# A two-helix minibinder against a Roseburia XRE family regulator

The surface this binder covers lies mostly on two helices near the target's C-terminus, where oily side chains sit among charged ones, and continues onto the neighboring loop and tail. The target is an XRE family transcriptional regulator from Roseburia, possibly just one domain of it.

Target sequence: MIGEALMSSMLLGERITNLMELQNTSKKQVCESLHIHPSTFSGYLSGKRQPSYDILMRMAAYFNTTCDYLLGYTPPQNSMPDLSDDAVAILQACGNLSPEGQDILKDEIKLILHHYQKQPK

The binder has 67 residues, arranged as two helices joined by a loop.

Starting design: SPEQRRRNIAIIRRVLASLEERIERDIAAVRARDDLSPEEKERRIAAFREVLAEFRRFFKRVLELLQ

A model of the two together, with the target as the first chain:
């Protein structure tokens, strides 16, 4: 045991890298915006360093995502394990909607995901 | 902000594209089954296409709300 901490560290770097590619931002831009030394940021990407709580929150804000997503934390879910990341991403992207609107979309996507999951292959 | 809106739309489109690709792979797998009758294949493929239509309607609505 245990590669769990190492796996979490490598997942963080992978997710940050994917967000940079999706949002077309460079390492230089991120470091300048977050006031992080490039060698320190490289350590976050490689998993050799763990960001502080403050840095993690600032990265989540910068990339318009959540700390849960960056850390790979999936809350316990009633009977919807593998497609929950898709639902979370949709809800995060729709964060400007009212709480009622977000609840409606959450319920709808969950029903469609359930319908998909129950189909025989 | 306009930049944030663009990022959110790109995320939604990437999620939809990923789901579409997964469903198309499922349909192809059903077509390749030697142990299913043509009628059973048709039924399963139609069910996957209905799910695909449900995702597309939902994501169209989400994209309209973001724009």
């Amino acid at each position: 045991m245990i590669g769990e901490a190492l796996m979490s560290s490598m997942l963080l770097g992978e997710r940050i890298t994917n967000l940079m590619e999706l949002q077309n931002t460079s390492k230089k831009q991120v470091c300048e915006s977050l006031h992080i030394h490039p060698s320190t940021f490289s350590g976050y990407l490689s998993g050799k360093r763990q960001p502080s709580y403050d840095i993690l929150m600032r990265m989540a804000a910068y990339f318009n995502t959540t700390c849960d997503y960056l850390l790979g934390y999936t809350p316990p879910q009633n009977s919807m394990p593998d497609l929950s990341d898709d639902a979370v991403a949709i809800l995060q992207a729709c964060g400007n909607l009212s709480p009622e609107g977000q609840d409606i979309l959450k319920d709808e996507i969950k029903l469609i995901l359930h319908h998909y999951q129950k189909q025989p292959k | 902000s306009p930049e944030q809106r663009r990022r959110n739309i790109a995320i939604i489109r990437r999620v939809l594209a990923s789901l579409e690709e997964r469903i198309e792979r499922d349909i192809a797998a059903v077509r390749a089954r030697d142990d299913l009758s043509p009628e059973e294949k048709e039924r399963r493929i139609a069910a996957f296409r209905e799910v695909l239509a449900e995702f597309r309607r939902f994501f169209k609505r989400v994209l309209e709300l973001l724009q």

Every structure and outcome here is a computed prediction, untested by experiment. Each variant is built on, and compared with, the best design so far, called the reference. Three-letter residue names belong to the target unless marked as the binder's.

## The first helix and its neighbors

Binder valine 15 rests on the target's Asp86 and Ile90, while aspartate 34, in the loop, has no lasting partner. What follows from changing valine 15 to histidine and aspartate 34 to proline? The pair is predicted to be advantageous and becomes the reference. The histidine lies against Ala89, and the proline reaches Leu19 and Tyr69. Proline may stiffen the loop while adding nonpolar contact, though the two mutations share the credit.

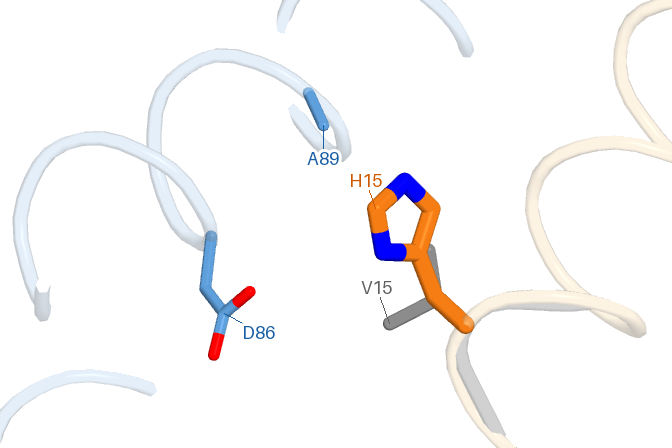
Valine 15 to histidine near Asp86 and Ala89, with the old side chain gray, the new one orange and target residues blue. Only one of the repeated predictions is pictured each time, with dashes for its possible hydrogen bonds; the text counts only contacts that most of the models share.

What about arginine 22 to glutamate with valine 51 to glutamine, where the old residues touch Pro81 and the His115–Tyr116 pair, respectively? This variant comes out behind in the prediction. The glutamate only grazes Leu83 and Tyr116. The glutamine keeps valine's partners and adds Gln119, but the binder's Glu54 loses its hydrogen bond to His115. That loss may matter, as may a negative charge near acidic Asp86.

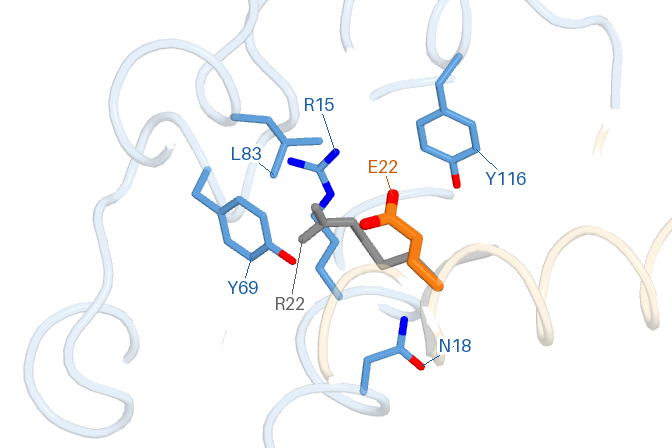
Arginine 22 to glutamate, with target residues including Leu83 and Tyr116.

## The middle of the interface

On the second helix, phenylalanine 55 covers Ile109, Ile112, Leu113 and Tyr116, and phenylalanine 58 covers Ile90, Leu105, Glu108, Ile109 and Ile112. How does the design fare on changing phenylalanine 55 to leucine and phenylalanine 58 to glutamine? The result is computed to be highly unfavorable, and the binder has no reliable placement. A smaller side chain and a polar one probably cover this oily patch poorly.

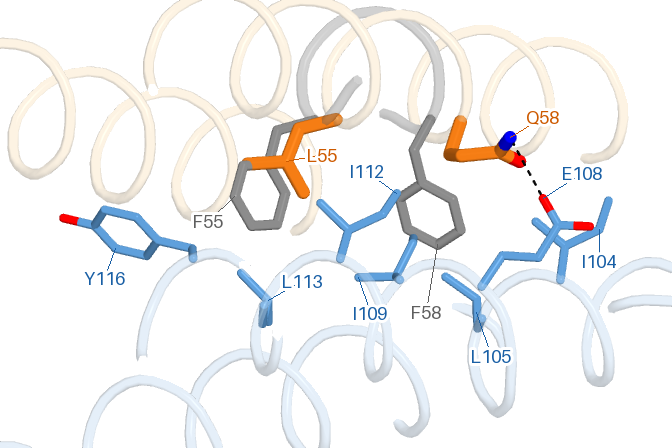
Phenylalanine 55 to leucine and phenylalanine 58 to glutamine, with Leu105, Ile109, Ile112 and Tyr116.

Along the same helix, phenylalanine 48 meets Tyr116 and Gln119, and valine 62 meets Leu105. What comes of phenylalanine 48 to asparagine, phenylalanine 58 to methionine and valine 62 to aspartate? The trio is predicted to be very damaging, leaving the binding arrangement uncertain. Methionine is oily but lacks the broad ring, and aspartate would be costly to bury against a leucine; either could contribute.

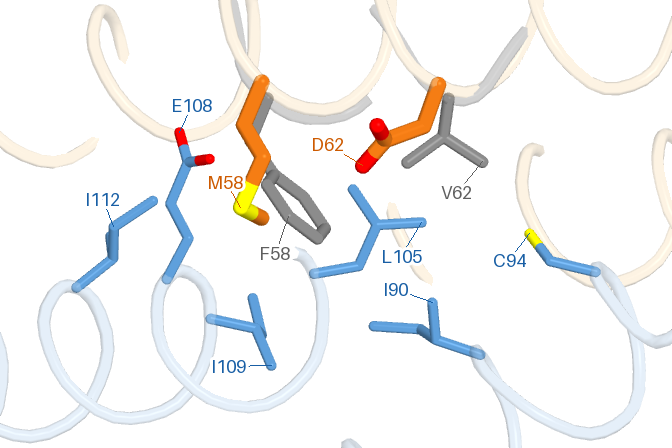
Phenylalanine 58 to methionine and valine 62 to aspartate, with Ile90, Leu105, Ile109 and Ile112.

With arginine 22 on Pro81 and proline 34 on Leu19 and Tyr69, what is the effect of arginine 22 to methionine and proline 34 to aspartate? The mutations are predicted to diminish binding. The binder shifts and the methionine finds Met80, but the aspartate has no steady partner. New contacts elsewhere apparently fail to make up for losing the loop's foothold or the positive charge.

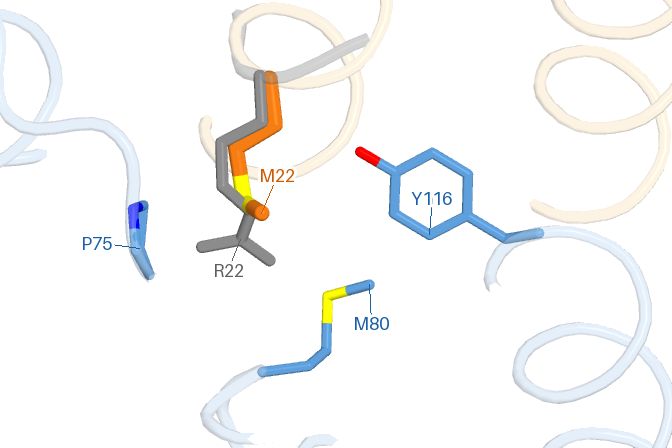
Arginine 22 to methionine, with Pro75, Met80 and Tyr116.

Binder leucine 19 merely brushes Asp86, whereas phenylalanine 55 sits on the patch around Ile112. What if the mutations are leucine 19 to lysine and phenylalanine 55 to asparagine? The variant falls far behind in the prediction, and no dependable complex emerges. Lysine could in principle pair with Asp86, so the likelier cause is a small polar group replacing the ring.

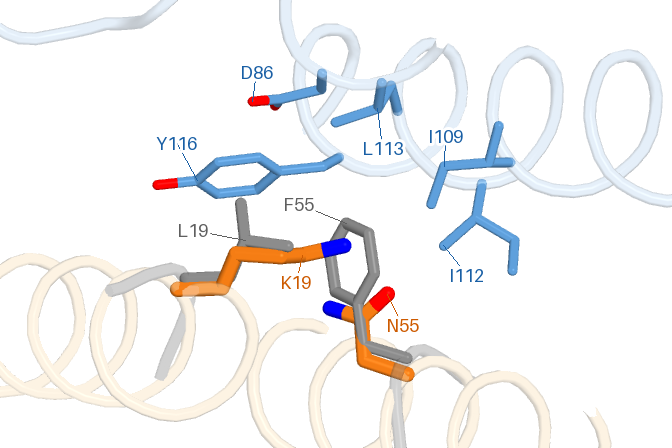
Leucine 19 to lysine and phenylalanine 55 to asparagine, with Asp86, Ile109, Ile112 and Leu113.

## The binder's ends and the target's tail

Arginine 33 hydrogen-bonds to the backbone of Lys121, and leucine 65 lies on Leu97 and Leu105. Does it matter to change arginine 33 to lysine and leucine 65 to isoleucine? The pair is predicted to be tolerated, with no real gain, so the reference stays. Lysine keeps the bond and isoleucine keeps Leu105, while a shift brings the binder's Asn8 onto Asn96 and Leu97. Preserving each side chain's character seems enough here.

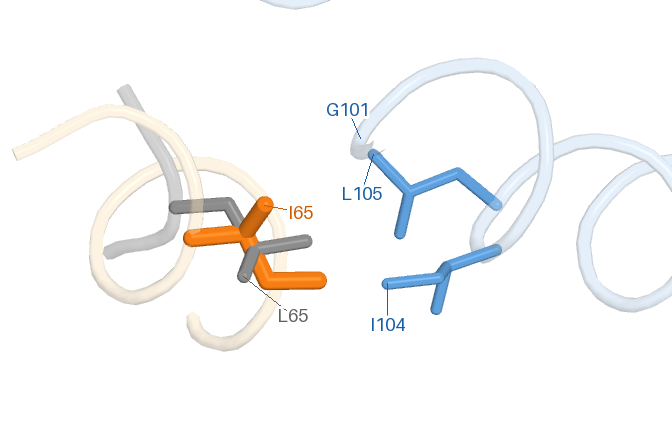
Leucine 65 to isoleucine, with Gly101, Ile104 and Leu105.

Arginine 44 leans on Pro120. How does arginine 44 to lysine fare alongside leucine 65 to glutamate, again at the Leu97–Leu105 site? The combination is computed to be strongly unfavorable. The lysine hardly reaches Pro120, and the glutamate keeps Leu97 but loses Leu105. A charge probably suits these leucines poorly, though the looser hold on the tail may also count.

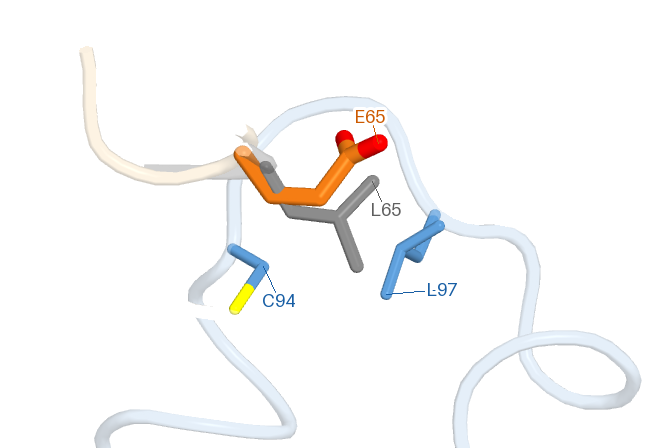
Leucine 65 to glutamate, with Cys94 and Leu97.

Valine 30 only skims Lys121, next to arginine 44's partner Pro120. What happens with valine 30 to glycine and arginine 44 to valine? They are predicted to diminish binding sharply. Glycine makes no lasting contact, the new valine scarcely meets Pro120, and the binder's Asp26 loses its salt bridge to Lys121. Short side chains likely leave the tail unsupported, and glycine may also weaken the helix.

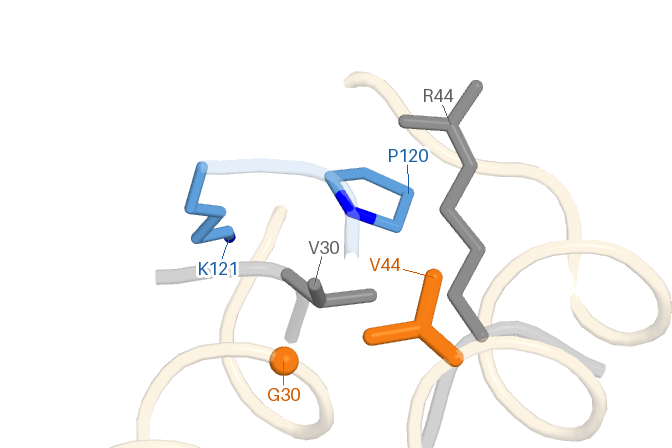
Valine 30 to glycine and arginine 44 to valine, with Pro120 and Lys121.

Aspartate 26 hydrogen-bonds to Tyr116 and pairs with Lys121, proline 34 touches Leu19 and Tyr69, and leucine 66 touches Cys94. Where do aspartate 26 to glutamate, proline 34 to lysine and leucine 66 to serine lead? The prediction puts this variant far behind. In a shifted complex, glutamate holds Tyr116 but loses Lys121, the new lysine has no steady partner, and serine only grazes Leu97. Contact thins at both ends of the binder, which probably adds up.

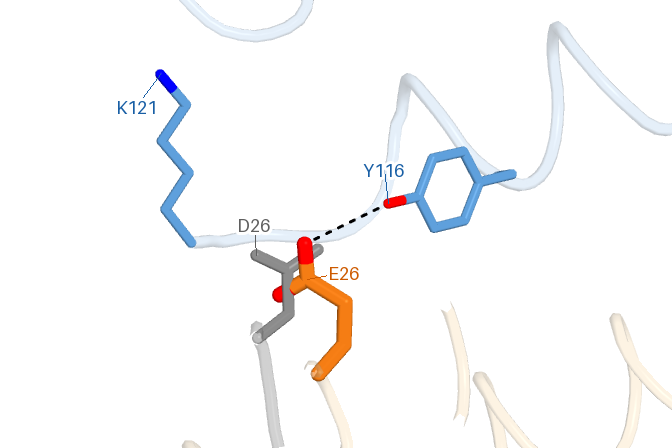
Aspartate 26 to glutamate, with Tyr116 and Lys121.

Isoleucine 23 sits against Tyr116, and valine 30 is at the fringe of Lys121. What do isoleucine 23 to leucine and valine 30 to glutamate bring? The pair is predicted to be damaging. Leucine retains Tyr116, but glutamate only brushes Pro120, and the binder's Asp26 and Arg33 both lose their bonds to Lys121. The added acid seems to disturb the tail instead of pairing with it.

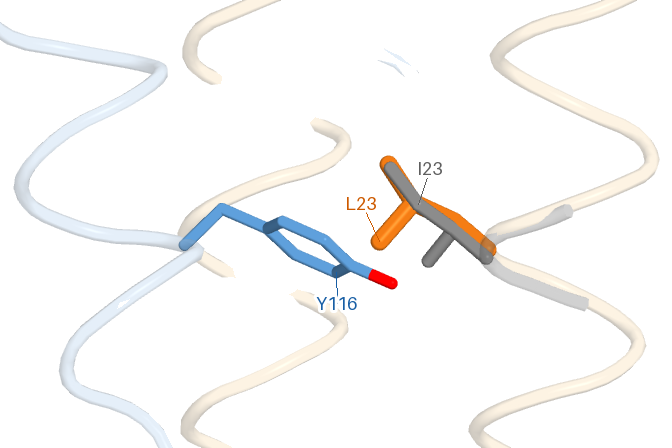
Isoleucine 23 to leucine, beside Tyr116.

## Around Asp86 and Tyr116

Histidine 15 rests on Ala89, and aspartate 26 links Tyr116 with Lys121. How do histidine 15 to tyrosine and aspartate 26 to asparagine compare? They are computed to be very unfavorable, with no trustworthy position for the binder. Tyrosine may be too bulky here, and neutral asparagine cannot form a salt bridge, but their effects cannot be separated.

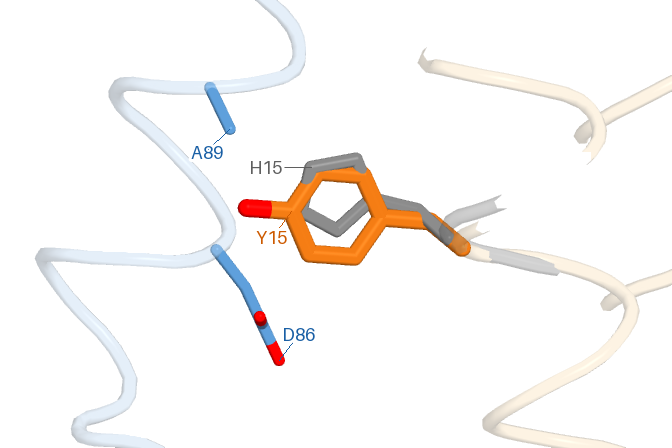
Histidine 15 to tyrosine, with Asp86 and Ala89.

Glutamate 54 lies on Ile112 and hydrogen-bonds to His115. What results from glutamate 54 to histidine together with aspartate 26 to glutamate, at the Tyr116–Lys121 link? The variant comes out far behind in the prediction, and its placement is unresolved. Histidine may fit poorly against His115, and the longer acid at 26 may misplace its charge.

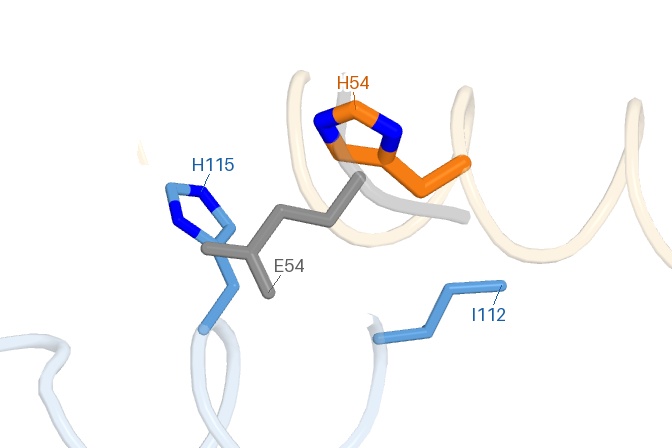
Glutamate 54 to histidine, with Ile112 and His115.

Leucine 16 has no regular target contact, and arginine 22 touches Pro81. What about leucine 16 to asparagine and arginine 22 to lysine? These mutations are predicted to boost binding and give the new reference. Asparagine just reaches Ile90, lysine forms a salt bridge with Asp86, and the binder's Glu50 meets His115. The charge pair is a plausible source of the gain, though it is not tested alone.

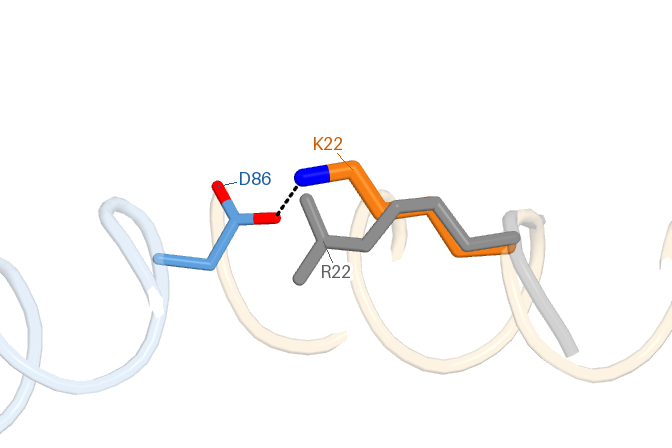
Arginine 22 to lysine, beside Asp86.

Now asparagine 16 grazes Ile90, phenylalanine 48 covers Tyr116 and Gln119, and leucine 66 meets Cys94 and Leu97. What follows from asparagine 16 to isoleucine, phenylalanine 48 to lysine and leucine 66 to methionine? The trio comes out ahead in the prediction and is carried forward. Isoleucine still only grazes Ile90, lysine keeps Tyr116, and methionine keeps both partners. Elsewhere, the binder's Ile23 gains Leu83 and its Phe59 gains Ile90, while some other contacts lapse. Subtle repacking may help, but the contacts offer no clear explanation.

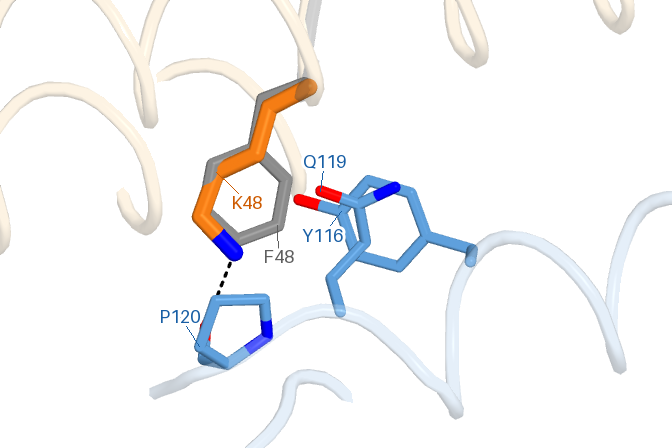
Phenylalanine 48 to lysine, with Tyr116, Gln119 and Pro120.

In this reference, aspartate 26 touches Pro81 and hydrogen-bonds to Tyr116, aspartate 35 skims Leu22 and Tyr69, and lysine 48 lies along Tyr116. What is the effect of aspartate 26 to isoleucine, aspartate 35 to valine and lysine 48 to serine? The set is predicted to be severely damaging. Isoleucine keeps Pro81 but cannot make the hydrogen bond, valine has no stable partner, and serine only brushes Gln119. The binder's Ile23 also leaves Tyr116, so stripping this ring of neighbors is the likely cost.

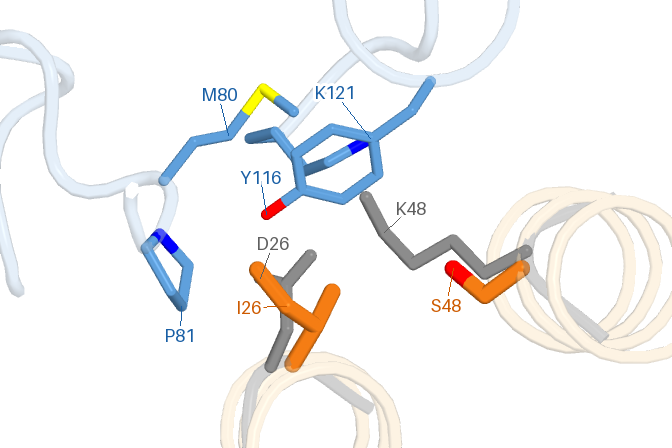
Aspartate 26 to isoleucine and lysine 48 to serine, with Pro81, Tyr116 and Lys121.

Lysine 22 pairs with Asp86, touches Leu83 and bonds to the backbone of Asp82; arginine 44 holds Pro120 and the backbone of Lys121; lysine 48 meets Tyr116. How do lysine 22 to glutamate, arginine 44 to alanine and lysine 48 to tyrosine fare? Predicted binding is greatly diminished. Tyrosine contacts Tyr116 and Gln119 and bonds to the backbone of Pro120, but alanine loses the tail and glutamate sits close to the like-charged Asp86. Repulsion and lost anchoring probably outweigh the tyrosine's additions.

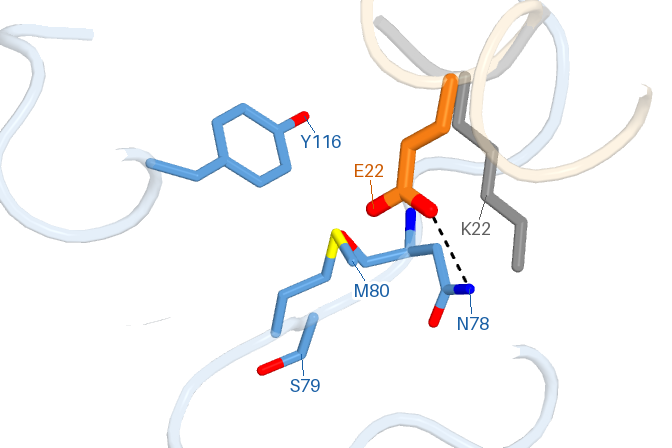
Lysine 22 to glutamate, with Asn78, Ser79, Met80 and Tyr116.

## The turn and the central patch

Alanine 32 lightly touches Thr65 and Thr66, while phenylalanine 58 covers Leu105, Glu108, Ile109 and Ile112. What comes of alanine 32 to isoleucine and phenylalanine 58 to tyrosine? The prediction leaves the variant about level, and it is not kept. Isoleucine makes no steady contact; tyrosine retains the ring's partners and adds a hydrogen bond to the backbone of Leu105. The ring appears to matter more than the hydroxyl.

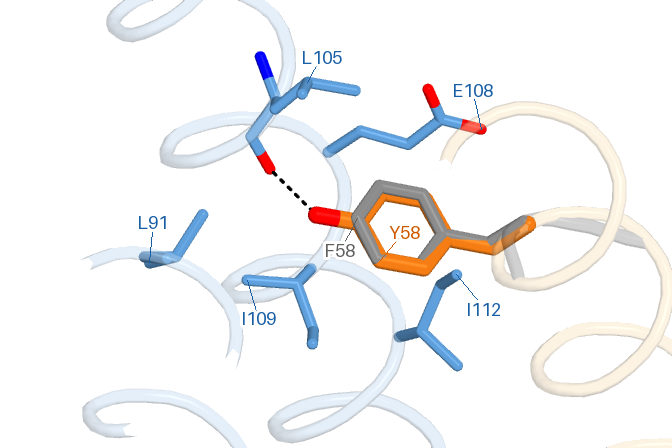
Phenylalanine 58 to tyrosine, with Leu105, Glu108, Ile109 and Ile112.

And alanine 32 to threonine with arginine 33 to lysine, where the old residues skim Thr65 and Thr66 and bond to the backbone of Lys121, respectively? The pair is predicted to be tolerated without improving on the reference, which stands. Threonine has no lasting partner and lysine only grazes Lys121, suggesting that this particular bond is dispensable.

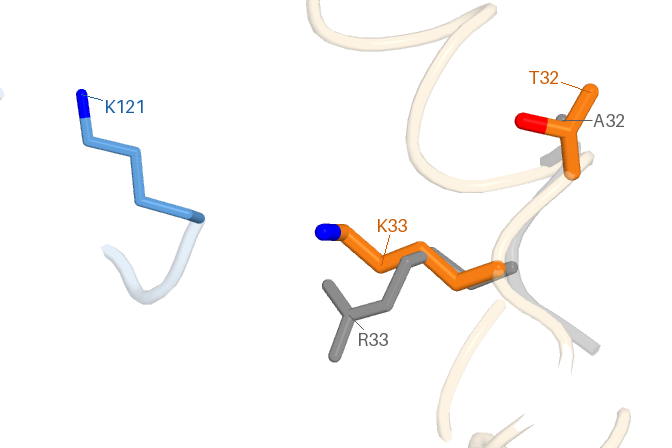
Alanine 32 to threonine and arginine 33 to lysine, with Lys121.

## What the target wants

The best design comes out far ahead of the start in the prediction, with a confidently modelled interface. Its changed residues are His15, Ile16, Lys22, Pro34, Lys48 and Met66.

Final design: SPEQRRRNIAIIRRHIASLEEKIERDIAAVRARPDLSPEEKERRIAAKREVLAEFRRFFKRVLELMQ

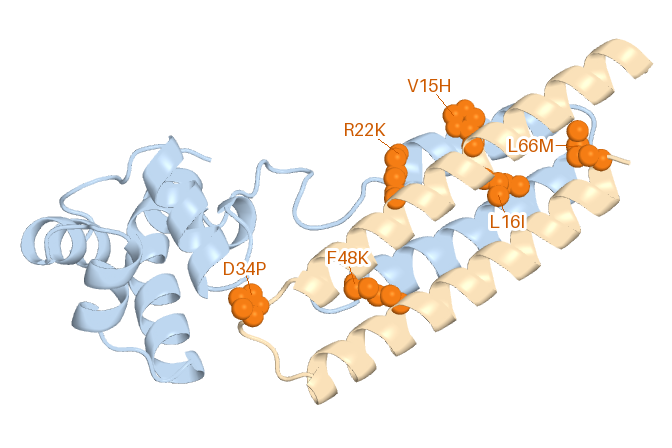
The final complex, with the target pale blue, the binder pale orange and the side chains that differ from the start as orange spheres.

Although mutations were always tried in groups, the predictions favor a hydrophobic center: aromatic rings at binder positions 55 and 58 over the patch from Leu105 to Leu113, and nonpolar side chains at 62, 65 and 66 against Leu105, Leu97 and Cys94.

Around that center, they favor histidine 15 and lysine 22 facing Asp86, aspartate 26 bonding to Tyr116, and glutamate 54 bonding to His115. A long side chain at 48 suits Tyr116, arginine 44 holds the tail, and proline 34 rests on Leu19 and Tyr69. Positions 32 and 33 appear more forgiving.

The predictions argue against small polar or charged residues on the oily patch, an acid at 22 or 30, and replacing aspartate 26 or arginine 44.